The starting design is a 75-residue helical minibinder that lays its third helix across a nitroreductase from Microbacteriaceae. Every structure and binding verdict here comes from computation rather than experiment.

Target sequence: MTIENTPGSSPENPIDNDTEWVAAQIAEYLATDGEKPTFKGGAPLVLLTTQGRKSGEWRRTCLIGAEDDGRQILVASLGGAPKHPVWYLNLEANPEVVVQNKGAIIRGTARTATPEEKPALWQKMVALYPDYADYQEKTDREIPIVIVDPQV

Starting sequence: QSEEEKVEKFFRKVLESMNASEELQEKALKAVLEIYFKLGMTLFDGYQLVQDFVWLYEDGEIESEEDFKKYYYDN

Folding the sequences together gives this model.
Amino acid sequence: MTIENTPGSSPENPIDNDTEWVAAQIAEYLATDGEKPTFKGGAPLVLLTTQGRKSGEWRRTCLIGAEDDGRQILVASLGGAPKHPVWYLNLEANPEVVVQNKGAIIRGTARTATPEEKPALWQKMVALYPDYADYQEKTDREIPIVIVDPQV
Amino acid sequence: QSEEEKVEKFFRKVLESMNASEELQEKALKAVLEIYFKLGMTLFDGYQLVQDFVWLYEDGEIESEEDFKKYYYDN
Repeated sequence: MTIENTPGSSPENPIDNDTEWVAAQIAEYLATDGEKPTFKGGAPLVLLTTQGRKSGEWRRTCLIGAEDDGRQILVASLGGAPKHPVWYLNLEANPEVVVQNKGAIIRGTARTATPEEKPALWQKMVALYPDYADYQEKTDREIPIVIVDPQV
Repeated sequence: QSEEEKVEKFFRKVLESMNASEELQEKALKAVLEIYFKLGMTLFDGYQLVQDFVWLYEDGEIESEEDFKKYYYDN
């Protein structure tokens, strides 16, 4: 197994300088500014690592995540923007991802929830973070739900 | 002090953590701040928007703030 020191060369060394910093900054802003309606307890956060579809570089971002039946559930909302977030485009092109939930690092295969799967998962995610419903109202794109099946 | 100044400082820190050039930072800030306030985004979503700008720009998919903003104003 080859170990690379260049950031982004492997899923174990992603381009990721801002992960802890961004999470800390977001938590501080949520606690102090109230720019959004208060969301009690804060939304649970995970780190998602995807492979750039053009560069091939592994890139990590922080987003809201929930577990459902041993799978990680993510929402490609980007605040109701009319475009999908880049991490979603990446995992559509290369579905192998890494999800870190606190100390647990899980390799998995990402896929978009089917029309049959989405309604129940959407309800769960809206219950977790009600702003998702507002985000869907802001855009004509159907906001994808992503399911990450852990590799065994 | 102002809300815009606080948000701009946060986005600059994100851009710096990504090692974005000064030119890229200026382009990203112009586009991302406008979209952020127009859409009423949270800082959390704004952080992802900054990342998206940088990655699309570095990958050659956008060349300007105008390219990026077209996706968000045409809806």

Along helix 3, binder Phe44, Tyr47, Gln48 and Gln51 meet the target strand spanning Thr61 to Leu63, while binder Asp52, Trp55 and Leu56 gather around target Val86. Binder Asp59 and Glu61 form salt bridges with target Arg59 and Arg53, respectively. Helix 1 rests near target Trp21, and helix 4 against the target loop from Ala81 to Lys83. Each trial alters the parent sequence, meaning the best design so far.

Trial 1 makes the substitutions D45Y and Y47K in helix 3. Binder Asp45 hydrogen-bonds to target Tyr135 and the Gly79 backbone, while binder Tyr47 touches target Val22 and bonds to Thr61 and the Cys62 backbone. The variant ranks far worse and is dropped. It cannot be placed reliably on the target, plausibly because neither replacement can reproduce those hydrogen bonds.

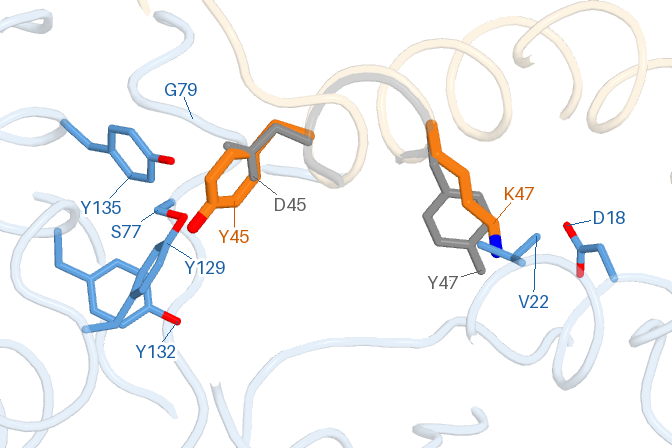
D45Y and Y47K are overlaid on the parent's pose near target Val22, Gly79 and Tyr135, with old side chains gray, new ones orange and target residues blue. Here and below, any dashes link polar atoms that lie close in one sampled model; a bond that most other predictions lack is treated as absent in the text.

Trial 2 pairs K6I in helix 1 with Q48H in helix 3. Binder Lys6 has no lasting target contact, and Gln48 hydrogen-bonds to the backbone of target Cys62. The pair is predicted to strengthen binding and joins the parent sequence. Binder His48 keeps that bond, adds one to target Thr61 and leans on Leu63, though binder Tyr47 loses its own Thr61 bond. A ring that both bonds and packs is a likely explanation, but K6I may contribute.

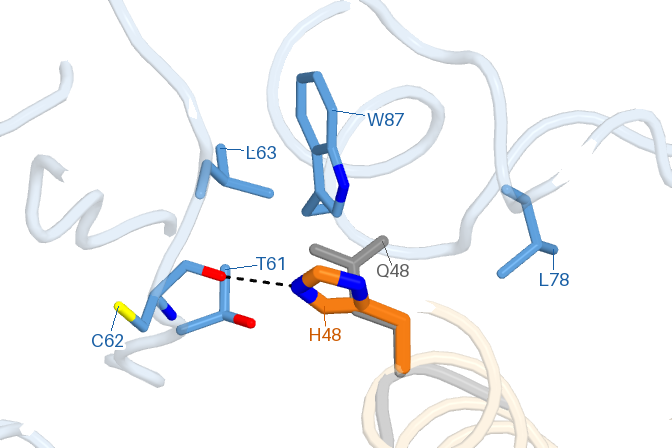
Q48H is shown with target Thr61, Cys62 and Leu63.

Trial 3 combines K13S, G40I and L56V. Binder Lys13, in helix 1, touches target Thr19 and forms a salt bridge with Glu20; binder Gly40, in a loop, grazes target Lys138; and binder Leu56 rests on target Val86. This design ranks much worse and is discarded. No dependable pose emerges. Losing the salt bridge could matter, as could forcing a branched side chain into a glycine's place in the loop.

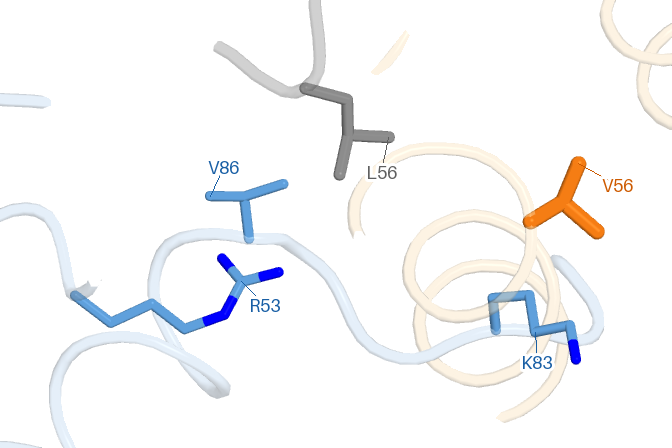
L56V is overlaid on the parent's pose beside target Arg53, Lys83 and Val86.

Trial 4 introduces L49V and W55A in helix 3 and N75D at the tail. Binder Leu49 brushes target Leu78, binder Trp55 lies against target Arg59 and Val86, and binder Asn75 has no stable contact in this parent. Predicted binding is essentially unchanged, so the parent sequence stays. Binder Ala55 still reaches both partners, suggesting that the large ring is dispensable. Nearby, one salt bridge forms as another is lost.

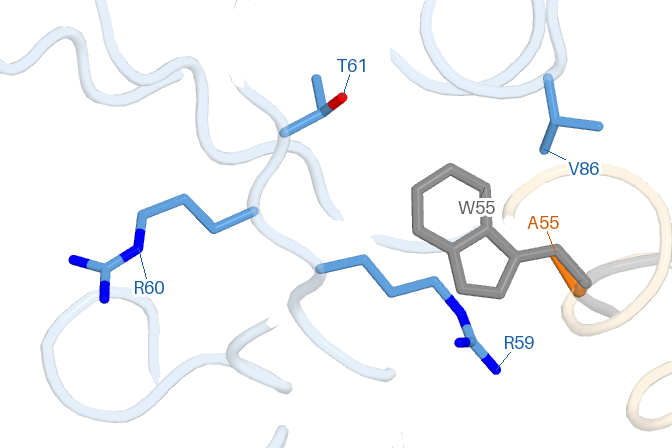
W55A appears with target Arg59 and Val86.

Trial 5 tests E8K in helix 1 and F68Y in helix 4, where neither original residue steadily touches the target. The variant ranks better, and both substitutions are carried forward. The new side chains also stay off the interface, but binder Ile6 now meets target Tyr29, and binder His48 and Leu49 replace Tyr72 against target Leu78. The effect may be indirect, since no contact at the substituted positions explains it.

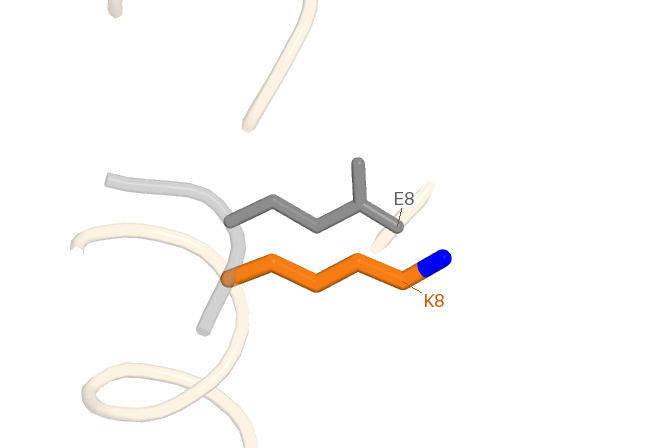
E8K is shown with no target residue near enough to draw.

Trial 6 brings S17K, L43D and Y47T. Binder Ser17 skims target Asp16 and Asn17, and binder Leu43 sits against target Tyr29. Binder Tyr47 touches target Val22 and hydrogen-bonds to Thr61 and the Cys62 backbone. The set is predicted to weaken binding greatly and is rejected. In a shifted pose, binder Asp43 loses contact, while Lys17 and Thr47 meet target Glu20 and Trp21, respectively. Putting a charge and a short side chain at two packing positions probably unseats helix 3.

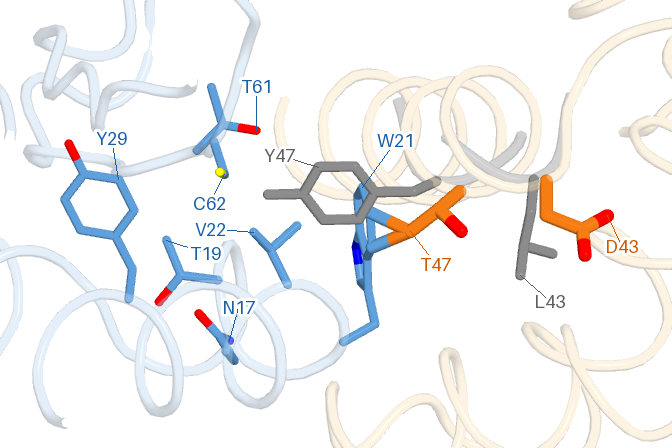
Y47T and L43D are shown among target Trp21, Val22, Tyr29, Thr61 and Cys62.

Trial 7 couples Q51E with the reversion Y68F. Binder Gln51 hydrogen-bonds to target Thr61 and the Arg60 backbone, whereas binder Tyr68 is off the interface. The result ranks far worse and is not kept. Binder Glu51 bonds to target Asn17 and Thr61 but misses the backbone, perhaps because a carboxylate cannot donate a hydrogen bond as an amide can. Undoing F68Y may share the blame.

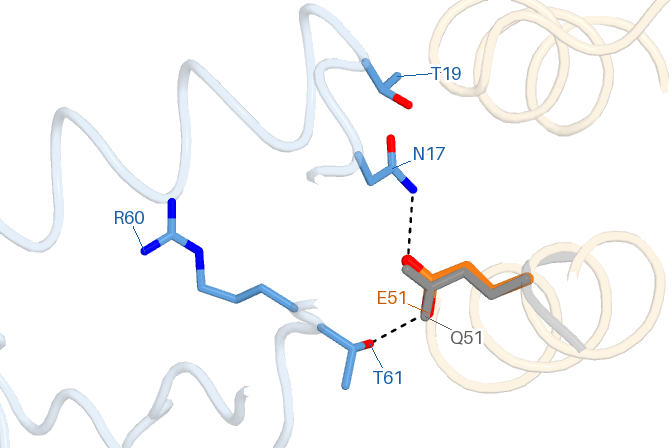
Q51E appears beside target Asn17, Arg60 and Thr61.

Trial 8 restores two starting residues with I6K and H48Q. Binder Ile6 touches target Tyr29, and binder His48 bonds to target Thr61 and Cys62 while nestling against Leu63 and Leu78. Predicted binding diminishes sharply, and the parent sequence stands. Of those contacts, only the bond to the Cys62 backbone survives. This supports the value of the pair from trial 2, again without separating its members.

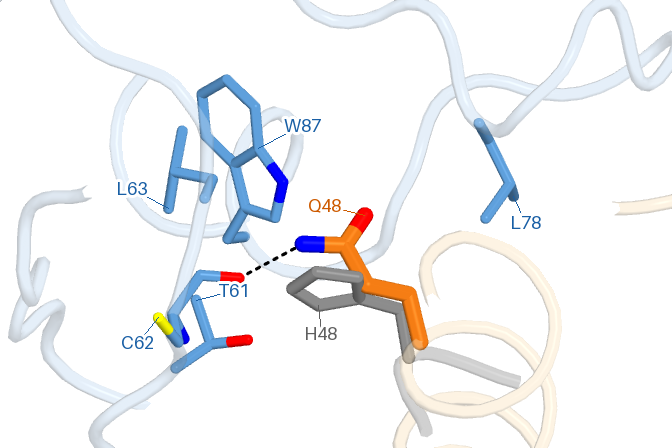
H48Q is shown with target Thr61, Cys62, Leu63 and Leu78.

Trial 9 replaces two acidic residues through D52S and E61I. Binder Asp52 hydrogen-bonds to the backbone of target Val86, and binder Glu61, in the loop after helix 3, forms salt bridges with target Arg53 and Lys54. Ranking far worse, the variant is set aside. Its placement is uncertain, but serine may be too short for the backbone bond, and isoleucine cannot pair with a positive charge.

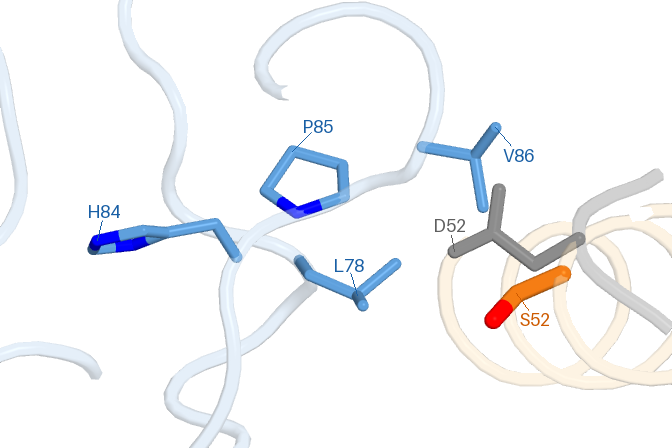
D52S is drawn near target His84, Pro85 and Val86.

Trial 10 installs aromatic rings with K13W and Q51Y. Binder Lys13 now rests on target Trp21, and binder Gln51 bonds to target Arg60 and Thr61. Together they are predicted to weaken binding substantially, and neither is retained. Binder Trp13 contacts target Trp21 and Gln25, and binder Tyr51 contacts target Asp18 and Thr61. However, the glutamine's hydrogen bonds vanish, as does the bond from binder Asp45 to target Gly79. Added packing seems a poor trade for them.

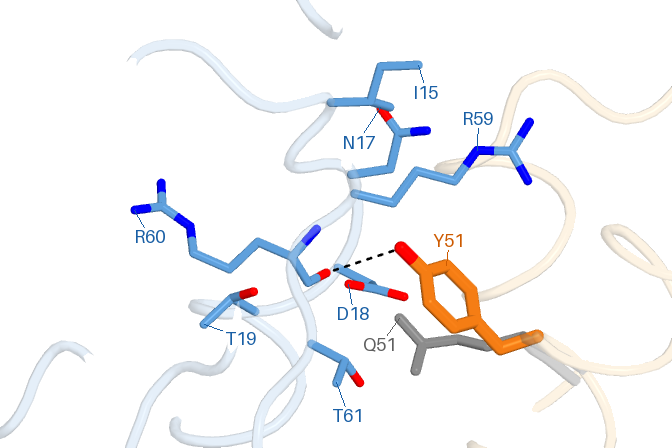
Q51Y is shown among target Asp18, Arg60 and Thr61.

Trial 11 makes E16K in helix 1 and D74G in the tail. Binder Glu16 has no regular partner on the target, and Asp74 only grazes target Lys83. The design ranks worse and is dropped. Neither new residue holds a contact, while packing against target Tyr29 and Leu78 is lost elsewhere. How the substitutions would cause this is unclear.

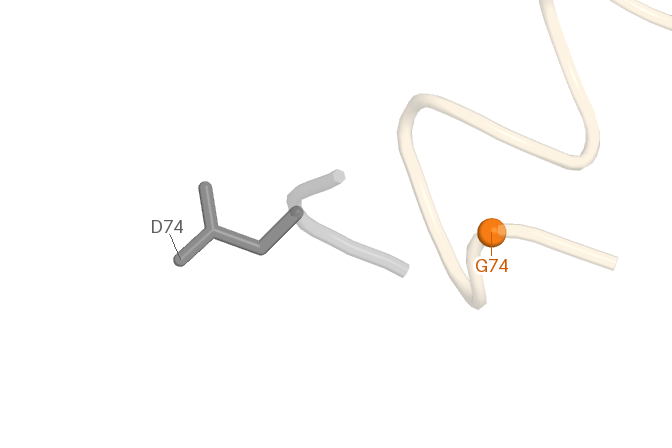
D74G is shown with the old binder overlaid on the new pose and no target residue within drawing range.

Trial 12 joins F44M, L49Y and E61Q. Binder Phe44 sits among target Ile26, Phe39, Cys62, Leu63 and Ile64; binder Leu49 touches target Leu78; and binder Glu61 pairs with target Arg53 and Lys54. The combination is predicted to diminish binding greatly, leaving the parent sequence in place. Binder Met44 retains only target Phe39, and binder Gln61 exchanges the salt bridges for a hydrogen bond to target Arg53. These losses probably outweigh the new reach of binder Tyr49 to target Ala81.

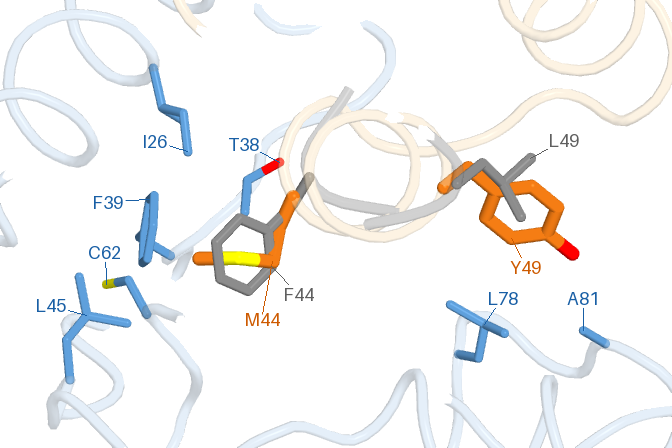
F44M and L49Y appear with target Ile26, Phe39, Cys62, Leu78 and Ala81.

Trial 13 applies V14L, Q51L and D74E. Binder Val14, in helix 1, and Asp74 make little or no target contact, while Gln51 bonds to target Arg60 and Thr61. This variant ranks worse and goes no further. Binder Leu14 and Leu51 merely brush the target, and binder Asp45 and His48 each lose a hydrogen bond. A likely cause is that the nonpolar leucine at position 51 cannot join the bonding around target Thr61.

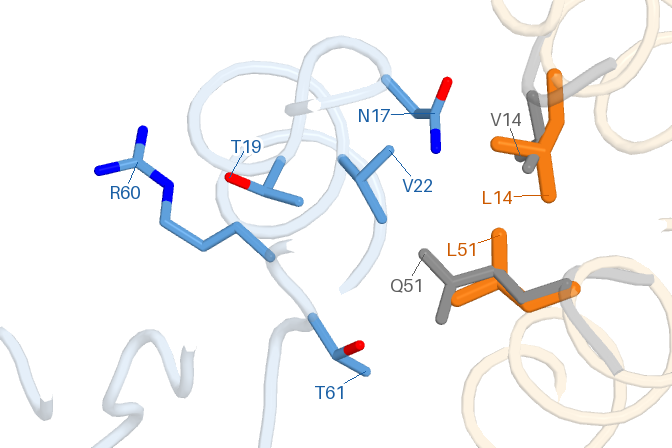
Q51L and V14L are drawn near target Asn17, Val22, Arg60 and Thr61.

Trial 14 groups K27F, Y72I and D74G. Binder Lys27, in helix 2, is off the interface; binder Tyr72, in helix 4, lies on target Ala81 and Pro82; and binder Asp74 skims target Lys83. The ranking hardly moves, and the parent sequence is retained. Binder Ile72 still touches target Pro82, so a ring seems unnecessary there. The presence of D74G also hints that it was not solely responsible for the result of trial 11.

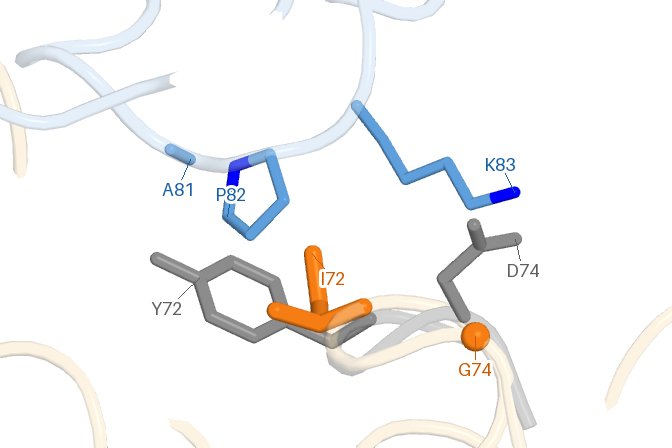
Y72I and D74G are shown beside target Ala81, Pro82 and Lys83.

Trial 15 makes D52I and E61W, replacing the binder aspartate that bonds to the backbone of target Val86 and the glutamate that pairs with target Arg53 and Lys54. Binding is predicted to weaken severely, and the variant is discarded. As in trial 9, there is no trustworthy pose. Both results suggest that at least one of these carboxylates is important, without showing which.

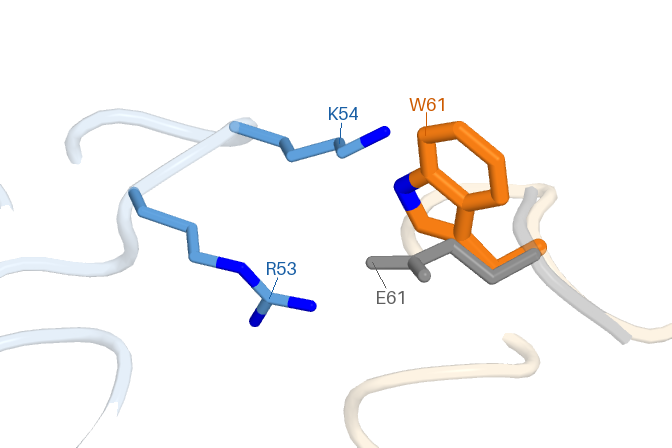
E61W is overlaid on the parent's pose next to target Arg53 and Lys54.

Trial 16 alters neighbors in helix 3 with Q51D and D52V. Binder Gln51 and Asp52 hydrogen-bond to the target backbone at Arg60 and Val86, respectively. The pair ranks far worse and is rejected. The binder finds no convincing position, possibly because both bonds fail: aspartate is shorter than glutamine and lacks its donor, and valine's side chain cannot hydrogen-bond.

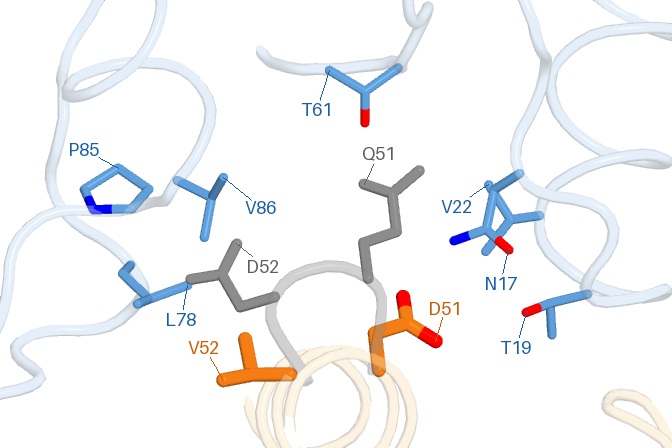
D52V and Q51D appear with target Asn17, Thr61, Pro85 and Val86.

Trial 17 tries F10L and Q51T. Binder Phe10, in helix 1, presses against target Gln25 and Ile26, while binder Gln51 bonds to target Arg60 and Thr61. Predicted binding is much diminished, so neither substitution stays. The pose shifts, bringing binder Leu10 and Leu43 onto target Trp21 and leaving binder Thr51 just grazing target Asn17. The smaller side chains may be unable to hold the original alignment.

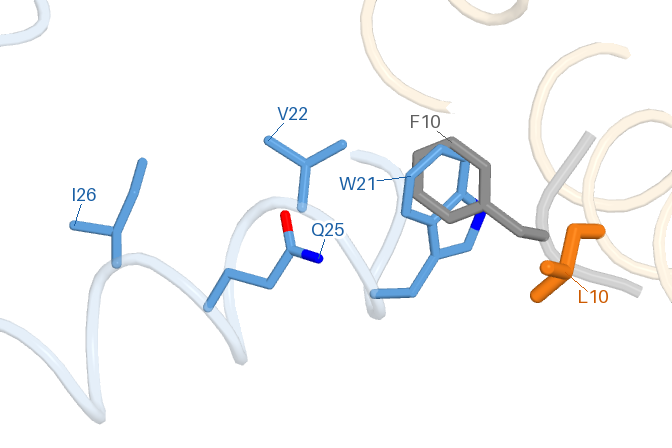
F10L is shown with target Trp21, Val22, Gln25 and Ile26.

Trial 18 combines S17N, D45K and Y72F. Binder Ser17 lightly touches target Asp16 and Asn17, binder Asp45 bonds to target Tyr135 and the Gly79 backbone, and binder Tyr72 covers target Ala81 and Pro82. The design ranks much worse and is dropped. Binder Phe72 preserves the packing, and the new asparagine bonds to the backbone of target Asp18. Binder Lys45 keeps the bond to target Tyr135 but not to Gly79, and binder Gln51 loses its backbone bond too. The charge reversal is the likeliest culprit, though it is not tested alone.

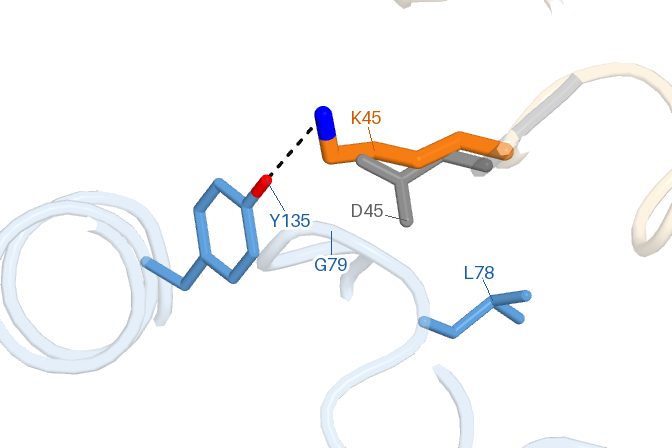
D45K is drawn beside target Leu78, Gly79 and Tyr135.

Trial 19 introduces E3R, L29V and Y72I. Binder Glu3, in helix 1, lies near the similarly charged target Glu35; binder Leu29, in helix 2, has no stable target contact; and binder Tyr72 rests on target Ala81 and Pro82. The set is predicted to boost binding and is adopted. Binder Arg3 hydrogen-bonds to target Tyr29, although binder Ile72 makes only faint contact and Asp45 and His48 each give up a hydrogen bond. Relief of charge repulsion is a plausible reason, but the three substitutions cannot be separated.

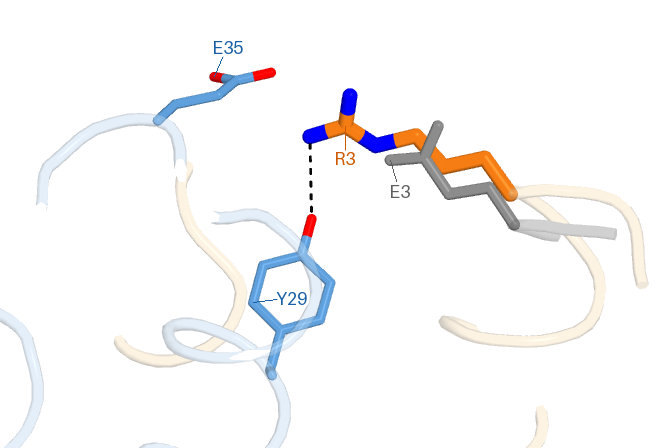
E3R is shown with target Tyr29 and Glu35.

The best design overall is that of trial 19, carrying E3R, K6I, E8K, L29V, Q48H, F68Y and Y72I. It ranks far better than the start, and its interface is predicted with confidence.

Final sequence: QSREEIVKKFFRKVLESMNASEELQEKAVKAVLEIYFKLGMTLFDGYHLVQDFVWLYEDGEIESEEDYKKYIYDN

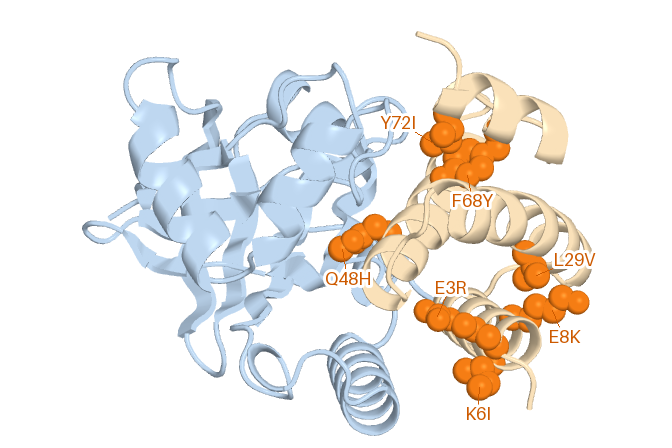
The whole final complex shows the target in pale blue, the binder in pale orange and the side chains that differ from the start as orange spheres.

Against this target, the predictions favor a third helix that combines hydrophobic packing with hydrogen bonds to the target's backbone. Binder Phe44 supplies a ring for the nonpolar patch around target Ile26 and Leu63, with binder Leu43 alongside on target Tyr29. Binder Tyr47 and His48 offer rings that both pack and bond to the backbone of target Cys62. Binder position 51 appears to need glutamine's reach and amide, since every variant replacing it ranks worse, though always with other substitutions present.

The favored charges on the binder are Asp45 near target Tyr135, Asp52 at the backbone of target Val86, and Glu61 facing target Arg53 and Lys54. In helix 1, the best design keeps an aromatic Phe10 and has arginine in place of the acid that lay near target Glu35. Binder positions 55 and 72 seem to tolerate smaller nonpolar side chains, and positions outside the interface can matter in ways the contacts do not explain. The predictions argue against removing or reversing those three acidic charges, shrinking the rings at positions 44 and 47, and trading backbone hydrogen bonds for bulk.